Client: The target is an archaeal nickel-type superoxide dismutase maturation protease, and the binder is a nanobody.

Target sequence: MSEDSGDTCLVRINGDSMWPTLRDGDEVECDLGAYEKAPPKVGEIVLSIHPLKSSVRVVKRVTRMNEKGQAILEGDNPDPLATTDSHAFGPVSIHLILGRIVTLDEE

Starting nanobody: QVQLQESGGGLVQAGGSLRLSCAASGNIFSIVIMGWYRQAPGKEREFVASINSNGYTDYADSVKGRFTISRDNAKNTVYLQMNSLKPEDTAVYYCAVIVLEDRLIPDLYEYWGQGTQVTVSS

Structure prediction before any mutation:
Amino acid sequence: MSEDSGDTCLVRINGDSMWPTLRDGDEVECDLGAYEKAPPKVGEIVLSIHPLKSSVRVVKRVTRMNEKGQAILEGDNPDPLATTDSHAFGPVSIHLILGRIVTLDEE
Amino acid sequence: QVQLQESGGGLVQAGGSLRLSCAASGNIFSIVIMGWYRQAPGKEREFVASINSNGYTDYADSVKGRFTISRDNAKNTVYLQMNSLKPEDTAVYYCAVIVLEDRLIPDLYEYWGQGTQVTVSS
């Protein structure tokens, strides 16, 4: 194996934008190889580069794919003041989507 | 702690081709994005093309169909094949990468090359 951990990383969640699904301080796995064969699907939580700030990463849910194949990323938190997402930075090209957050979503 | 080594620039007549290369070395867990930007005199730096580690690409509208980005993950190298060059493509071309340096709680780090001149004469 070239690298045992080359396909995953650990991501610490900062802030409440994905509440209650992910909480501030949670450490979750990100599968960096999730999209090698297919693009993200609606409903998945992704690690992405912020489309307007290339050194900033975001963790959000894909809520829609538009006609250009770009992802609409939104936080799970119903409080609109708790997150900055595609309402503020627009659709995200899938080349900025780095991997899928592995979660144990509710039963 | 990442070094970028660019090559392949130069002078070419309109309609010609050039291939740019950029090799990354240093403290790298994963290079998540590799790409090219350019800056003509008196203008702002603009995006040209990028490719992520999963092979998804993006291109500026002005280069679609003429430029092709590719990467060789074994060599940590990105290429830009530039065909059907126009005088408007004259610029300094910069390689840029976004890396994860660590698998655990990784931050994104952005590194830039020093640039290579591409000049397209009529």

Where is the site?

Consultant: It spans strands, loops and a helical patch, around target T8 to L10, L32 to P39, I49 to R57, and I94 to L98. Numbering is sequential along each chain, with no antibody scheme. All structures and shifts in binding here are computed, not measured. Each step starts from the template, the best design so far, which only an improvement replaces.

Client: Hypothetically, would R103L make this nanobody worse or better at binding?

Consultant: Far worse, by prediction. In CDR3, R103 hydrogen-bonds to target T8, rests against C9 and pairs backbones with L10. Leucine has no polar tip, which may matter here, but the variant yields no reliable pose to inspect.

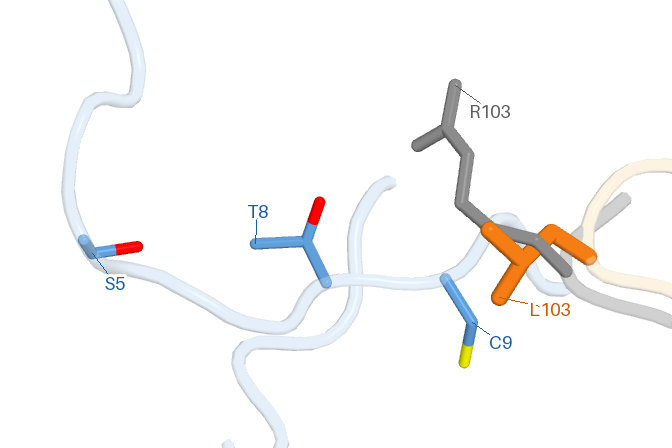
R103L near target S5, T8 and C9, with the old side chain gray, the new one orange and target residues blue. The close-ups each come from a single predicted structure, whose polar contacts are dashed; the text follows the consensus of the predictions, so the two can differ.

Client: Does L108E sacrifice binding strength?

Consultant: Yes, predicted strength falls. L108 in CDR3 grazes target I49, S54 to R57, and L98. With glutamate the placement is uncertain; a charge may be unwelcome beside this partly hydrophobic patch.

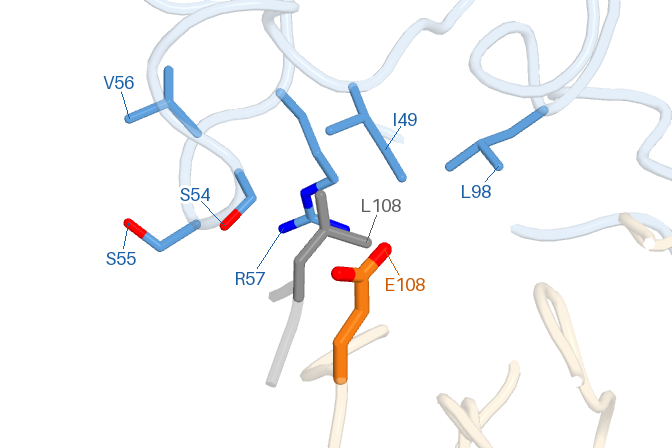
L108E near target I49, R57 and L98.

Client: Good or bad for binding: F29Y, I33V, N52D and I98L together?

Consultant: Very bad, as modelled. In the template, F29 touches target T8, I33 and I98 meet target I49, and N52 bonds to the backbone of target H95. No dependable pose emerges, and no single change can be blamed.

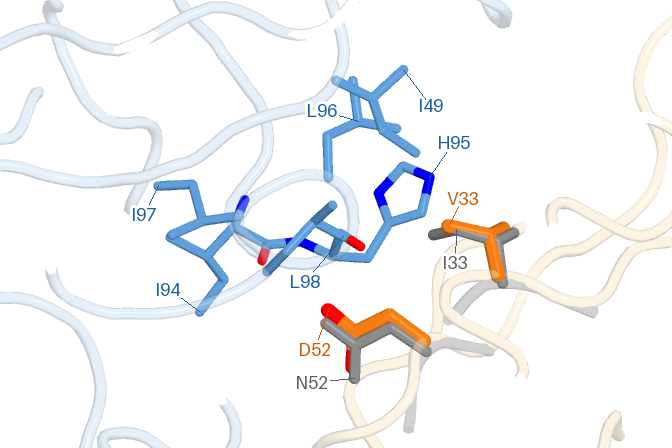
N52D and I33V, overlaid on the earlier pose, near target I49 and H95.

Client: Up, down or flat: how does D58P affect binding?

Consultant: Sharply down, in the prediction. D58 in CDR2 leans on target H95. Proline removes a backbone NH and may distort the local strand, though the variant's pose is too uncertain to tell.

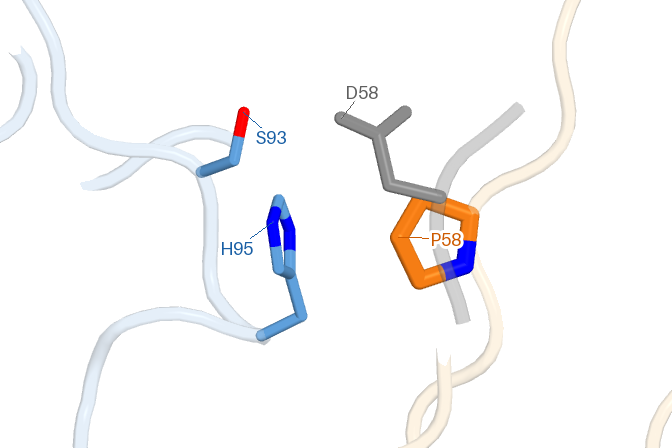
D58P near target S93 and H95.

Client: Would V32I bind worse or better?

Consultant: It is expected to bind worse. V32 in CDR1 sits against target L98. Isoleucine finds no convincing placement, perhaps because its extra carbon crowds that spot.

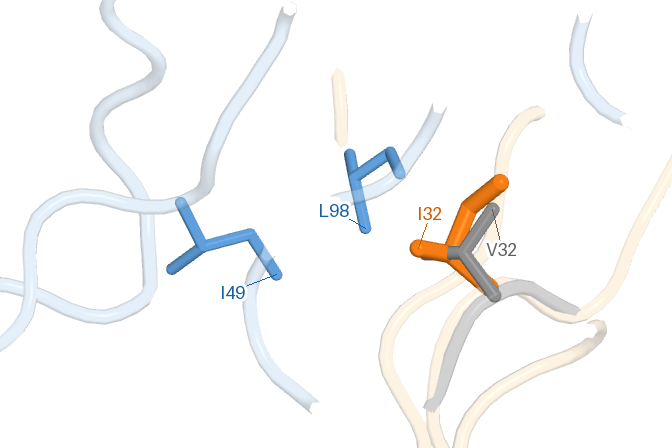
V32I near target I49 and L98.

Client: Does P106W cost any strength?

Consultant: No, computed strength is about preserved, so the template stays. P106 in CDR3 touches target C9 and bonds through its backbone to target R57. Tryptophan adds packing with target V11, L47, R57 and L98, but that bond disappears and binder L100 leaves target L32. The gains and losses may cancel.

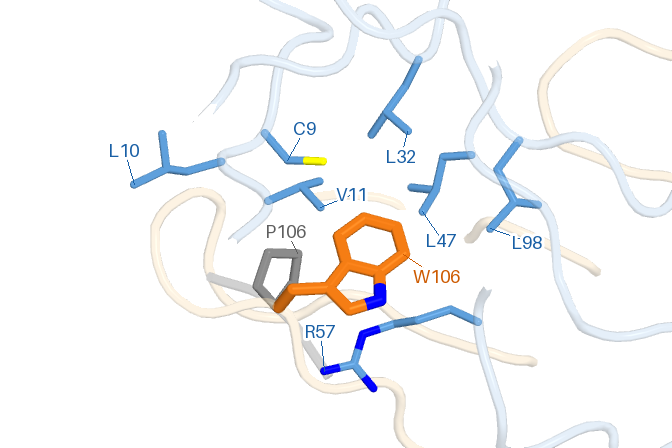
P106W near target C9, V11, L47, R57 and L98.

Client: Is L108W good or bad for binding?

Consultant: Good, by prediction, and it enters the template. Where leucine only skims the surface, tryptophan presses against target L47, R57 and L98, its broad ring plausibly covering more hydrophobic area. Other contacts shift too, with binder D58 gaining a hydrogen bond to target H95.

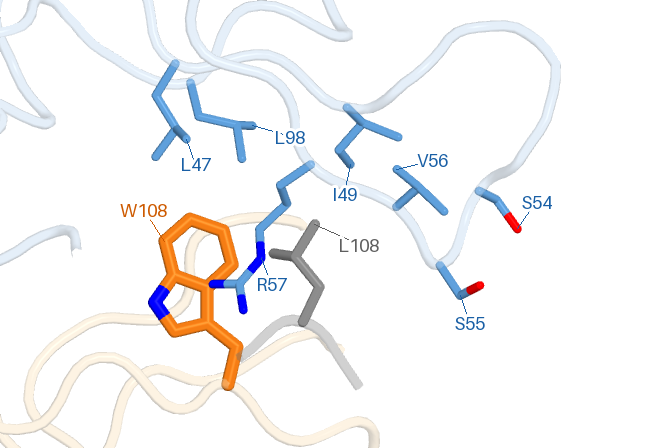
L108W near target L47, R57 and L98.

Client: Up, down or flat for T57N?

Consultant: Modelled binding is roughly flat, so threonine stays. Either residue at this CDR2 position only brushes target H95. Nearby hydrogen bonds rearrange, with binder S50 replacing D58 as a partner for that histidine.

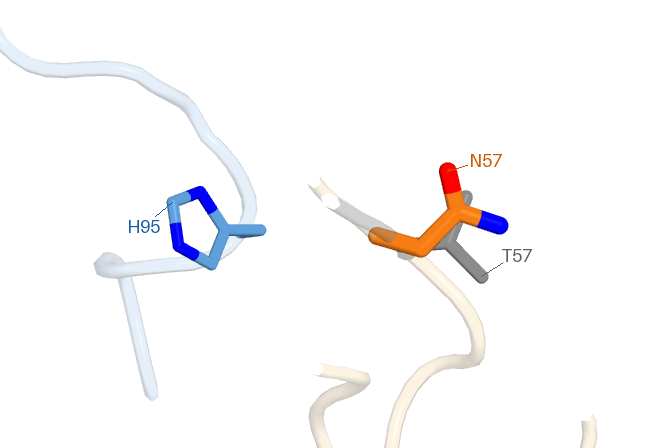
T57N near target H95.

Client: Would Y56F make binding worse or better?

Consultant: Worse, as computed. Y56 in CDR2 nestles against target Y35, I94 and H95 and hydrogen-bonds to the Y35 backbone. Phenylalanine keeps the packing and adds target P39 but loses the bond, suggesting that the hydroxyl matters.

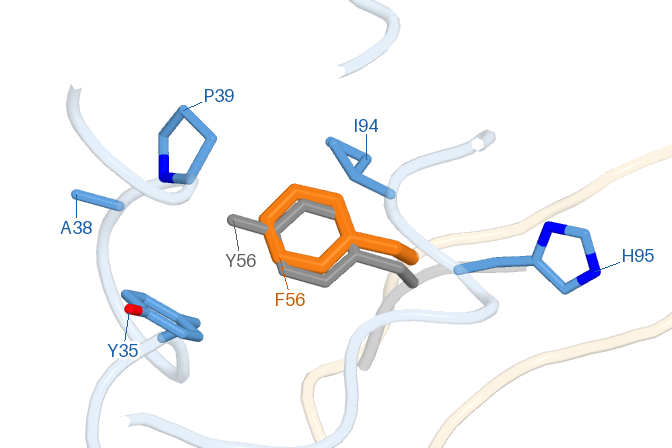
Y56F near target Y35, P39, I94 and H95.

Client: Does N54Y sacrifice strength?

Consultant: Yes, predicted strength drops. N54 in CDR2 bonds to the target backbone at L32, Y35, E36 and L98. Tyrosine packs more widely but gives up the Y35 and E36 bonds, and binder Y56 loses its own backbone partner. A compact amide seems better suited to these backbone groups.

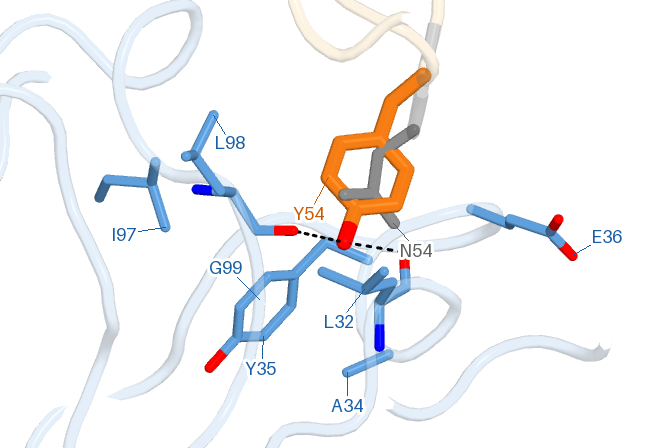
N54Y near target L32, Y35, E36 and L98.

Client: Good or bad: L100I?

Consultant: Good for predicted binding, so it joins W108 in the template. Both side chains at this CDR3 position touch target C9. Binder V32 regains target L98 and binder P106 picks up target V11, so the different branching may help seat the loop.

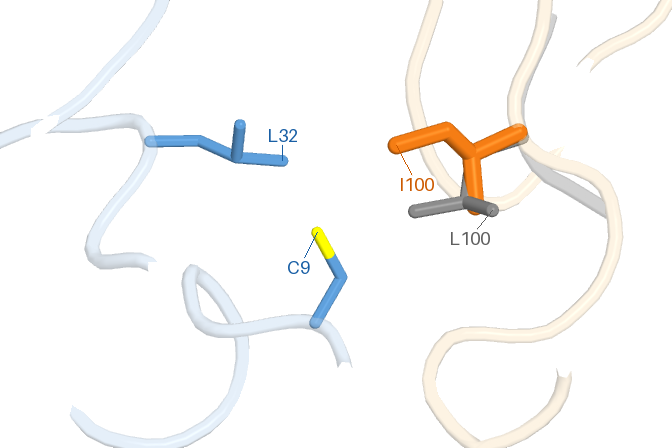
L100I near target C9 and L32.

Client: Does P106A send binding up, down or leave it flat?

Consultant: Down, in the model. Alanine meets target L10, V11 and R12 just as proline does in this template, so the contacts leave the drop unexplained.

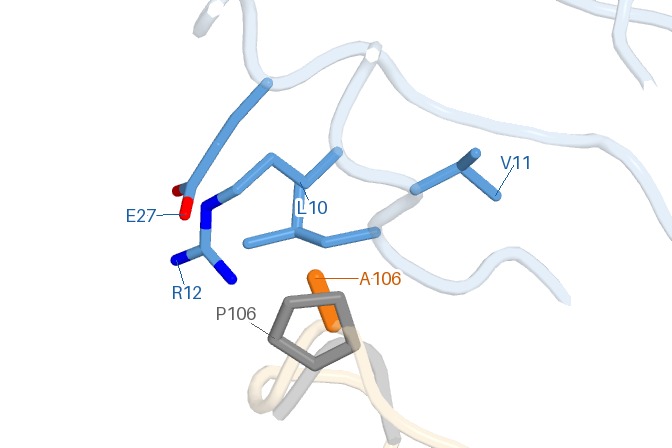
P106A near target L10, V11 and R12.

Client: Hypothetically, is E101L worse or better?

Consultant: Worse, by prediction. Neither residue at this CDR3 position holds a lasting contact with the target. Binder N54 loses its bonds to the backbone of target Y35 and L98, so the effect may be indirect.

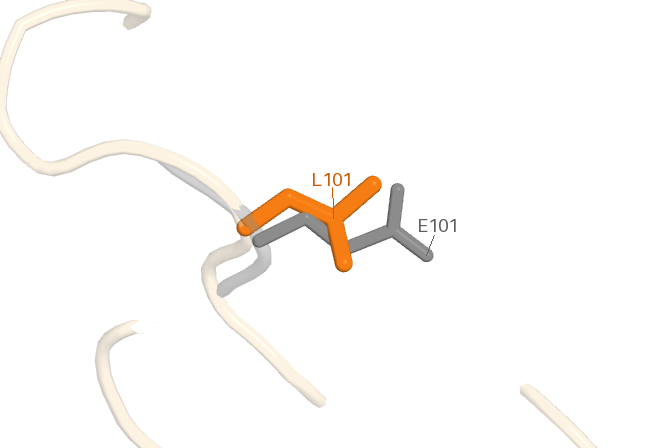
E101L, with no target residue close enough to draw.

Client: Do F29H, Y56F, T57Q and W108I together sacrifice strength?

Consultant: Yes, the predicted loss is large. In the template, F29 lies against target D7 and T8, Y56 bonds to target Y35, T57 grazes target H95, and W108 covers target L47, R57 and L98. The variant has no trustworthy pose. Y56F is unfavorable alone, but its share here is unknown.

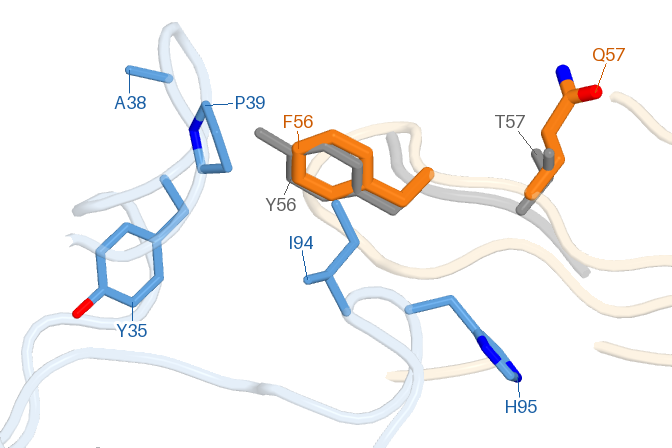
Y56F and T57Q near target Y35, I94 and H95.

Client: Good or bad: I33L, Y56T, D58N and R103K?

Consultant: Very bad for computed binding. Beforehand, I33 meets target I49 and L98, Y56 and D58 touch target H95, and R103 lies along target C9 and L10. Afterward, the placement is unresolved. Losing the aromatic ring may contribute, but the changes cannot be separated.

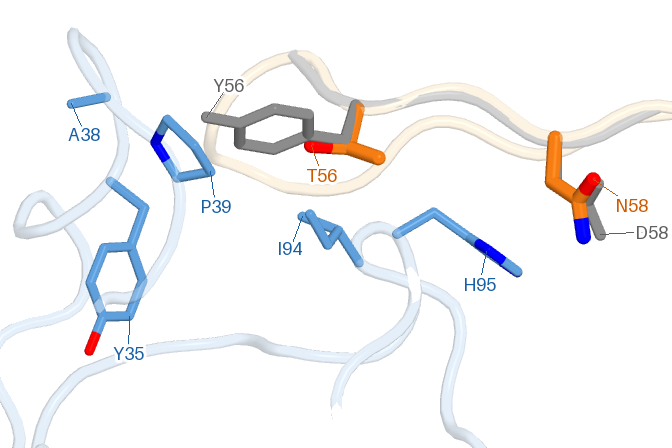
Y56T and D58N, overlaid on the earlier pose, near target Y35, I94 and H95.

Client: Up, down or flat for I33L alone?

Consultant: Down, as predicted. I33 in CDR1 fits against target I49 and L98, whereas leucine only skims target I49 and H95. The two are equal in size, so shape probably makes the difference.

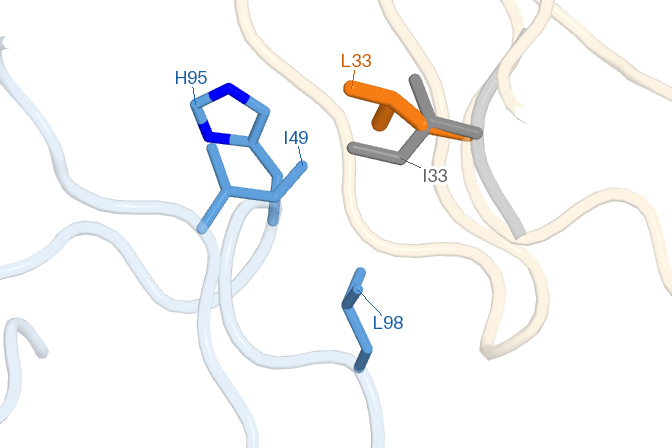
I33L near target I49, H95 and L98.

Client: Would N52F, Y56R, D58I and D107P bind worse or better?

Consultant: Far worse, in the model. Template N52 bonds to the backbone of target H95 and I97, Y56 and D58 touch that same histidine, and D107 grazes target R57. No credible pose results. Disrupted CDR2 hydrogen bonding is a possible cause, though no change is isolated.

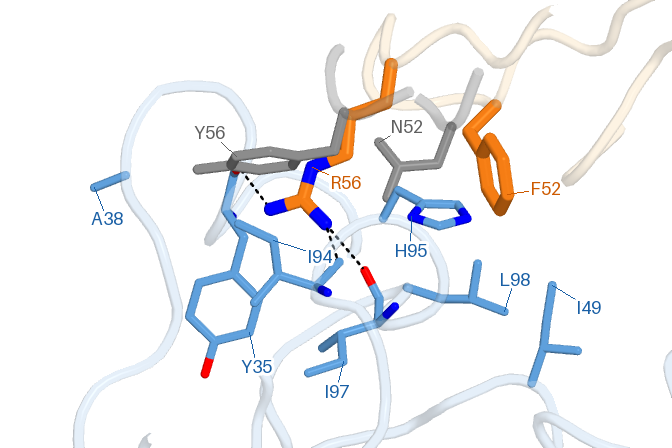
Y56R and N52F near target Y35, H95 and I97.

Client: Do S53K, E101L, P106A and W108L sacrifice strength?

Consultant: No, predicted strength improves greatly, and all four enter the template. In CDR2, S53 hardly reaches target L32, while K53 forms a salt bridge with target D7. A106 now pairs backbones with target L10 and touches C9 and V11. The restored L108 meets target S55, R57 and L98, giving up L47, and position 101 still has no stable contact.

Client: Which change is responsible?

Consultant: None can be singled out. The salt bridge is a plausible contributor, but S53K never appears alone. E101L and P106A are each unfavorable singly, and tryptophan beats leucine at 108 in an earlier template, so context appears to matter.

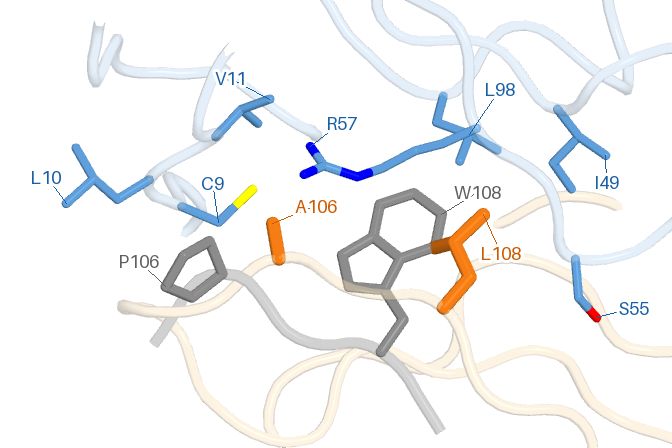
P106A and W108L near target C9, L10, V11, S55, R57 and L98.

Client: Good or bad for binding: L104Y?

Consultant: Neither, as computed, so leucine stays. Both residues at this CDR3 position rest on target L10. The ring finds no new partner, and binder R103 loses its packing with target T8.

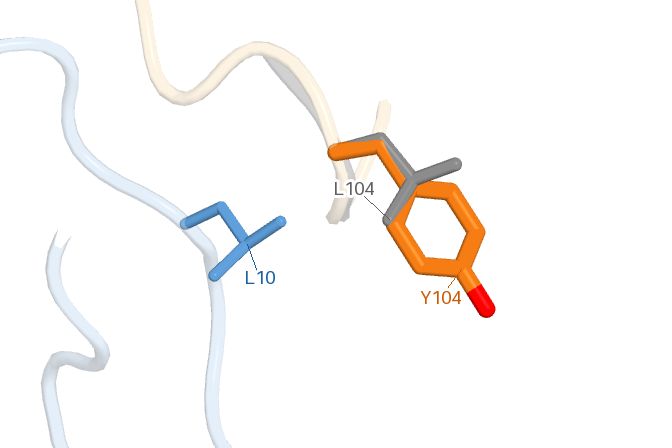
L104Y near target L10.

Client: Which design is best overall?

Consultant: The one carrying S53K, L100I, E101L and P106A, with position 108 back to leucine. It is predicted to bind far better than the start, with a confidently modelled interface.

Final nanobody: QVQLQESGGGLVQAGGSLRLSCAASGNIFSIVIMGWYRQAPGKEREFVASINKNGYTDYADSVKGRFTISRDNAKNTVYLQMNSLKPEDTAVYYCAVIVILDRLIADLYEYWGQGTQVTVSS

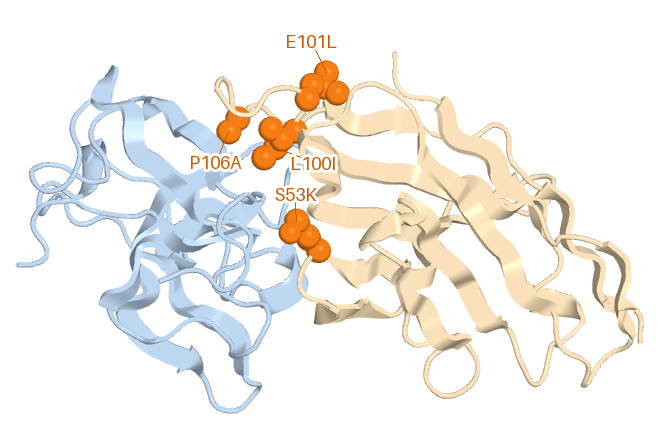
The final complex, with the target pale blue, the binder pale orange and side chains that differ from the start as orange spheres.

Client: What does this target want from a binder?

Consultant: The predictions favor a CDR2 that hydrogen-bonds to the target backbone around L32, Y35 and H95, using compact amides at binder 52 and 54 and a tyrosine at 56. Binder S50 and D58 also engage target H95. In CDR1, they favor the branched hydrophobic V32 and I33 against the target's I49 and L98 patch.

In CDR3, they favor isoleucine at 100 and arginine at 103, with the loop's backbone paired to target L10. Lysine at 53, facing target D7, is favored in combination with binder L101, A106 and L108. Position 108 suits leucine or tryptophan depending on context, and 104 accepts leucine or tyrosine.

They argue against proline at 58, glutamate at 108, leucine at 103, tyrosine at 54 and removing the hydroxyl at 56. Even conservative changes such as V32I and I33L weaken predicted binding, so side-chain shape deserves as much care as chemistry.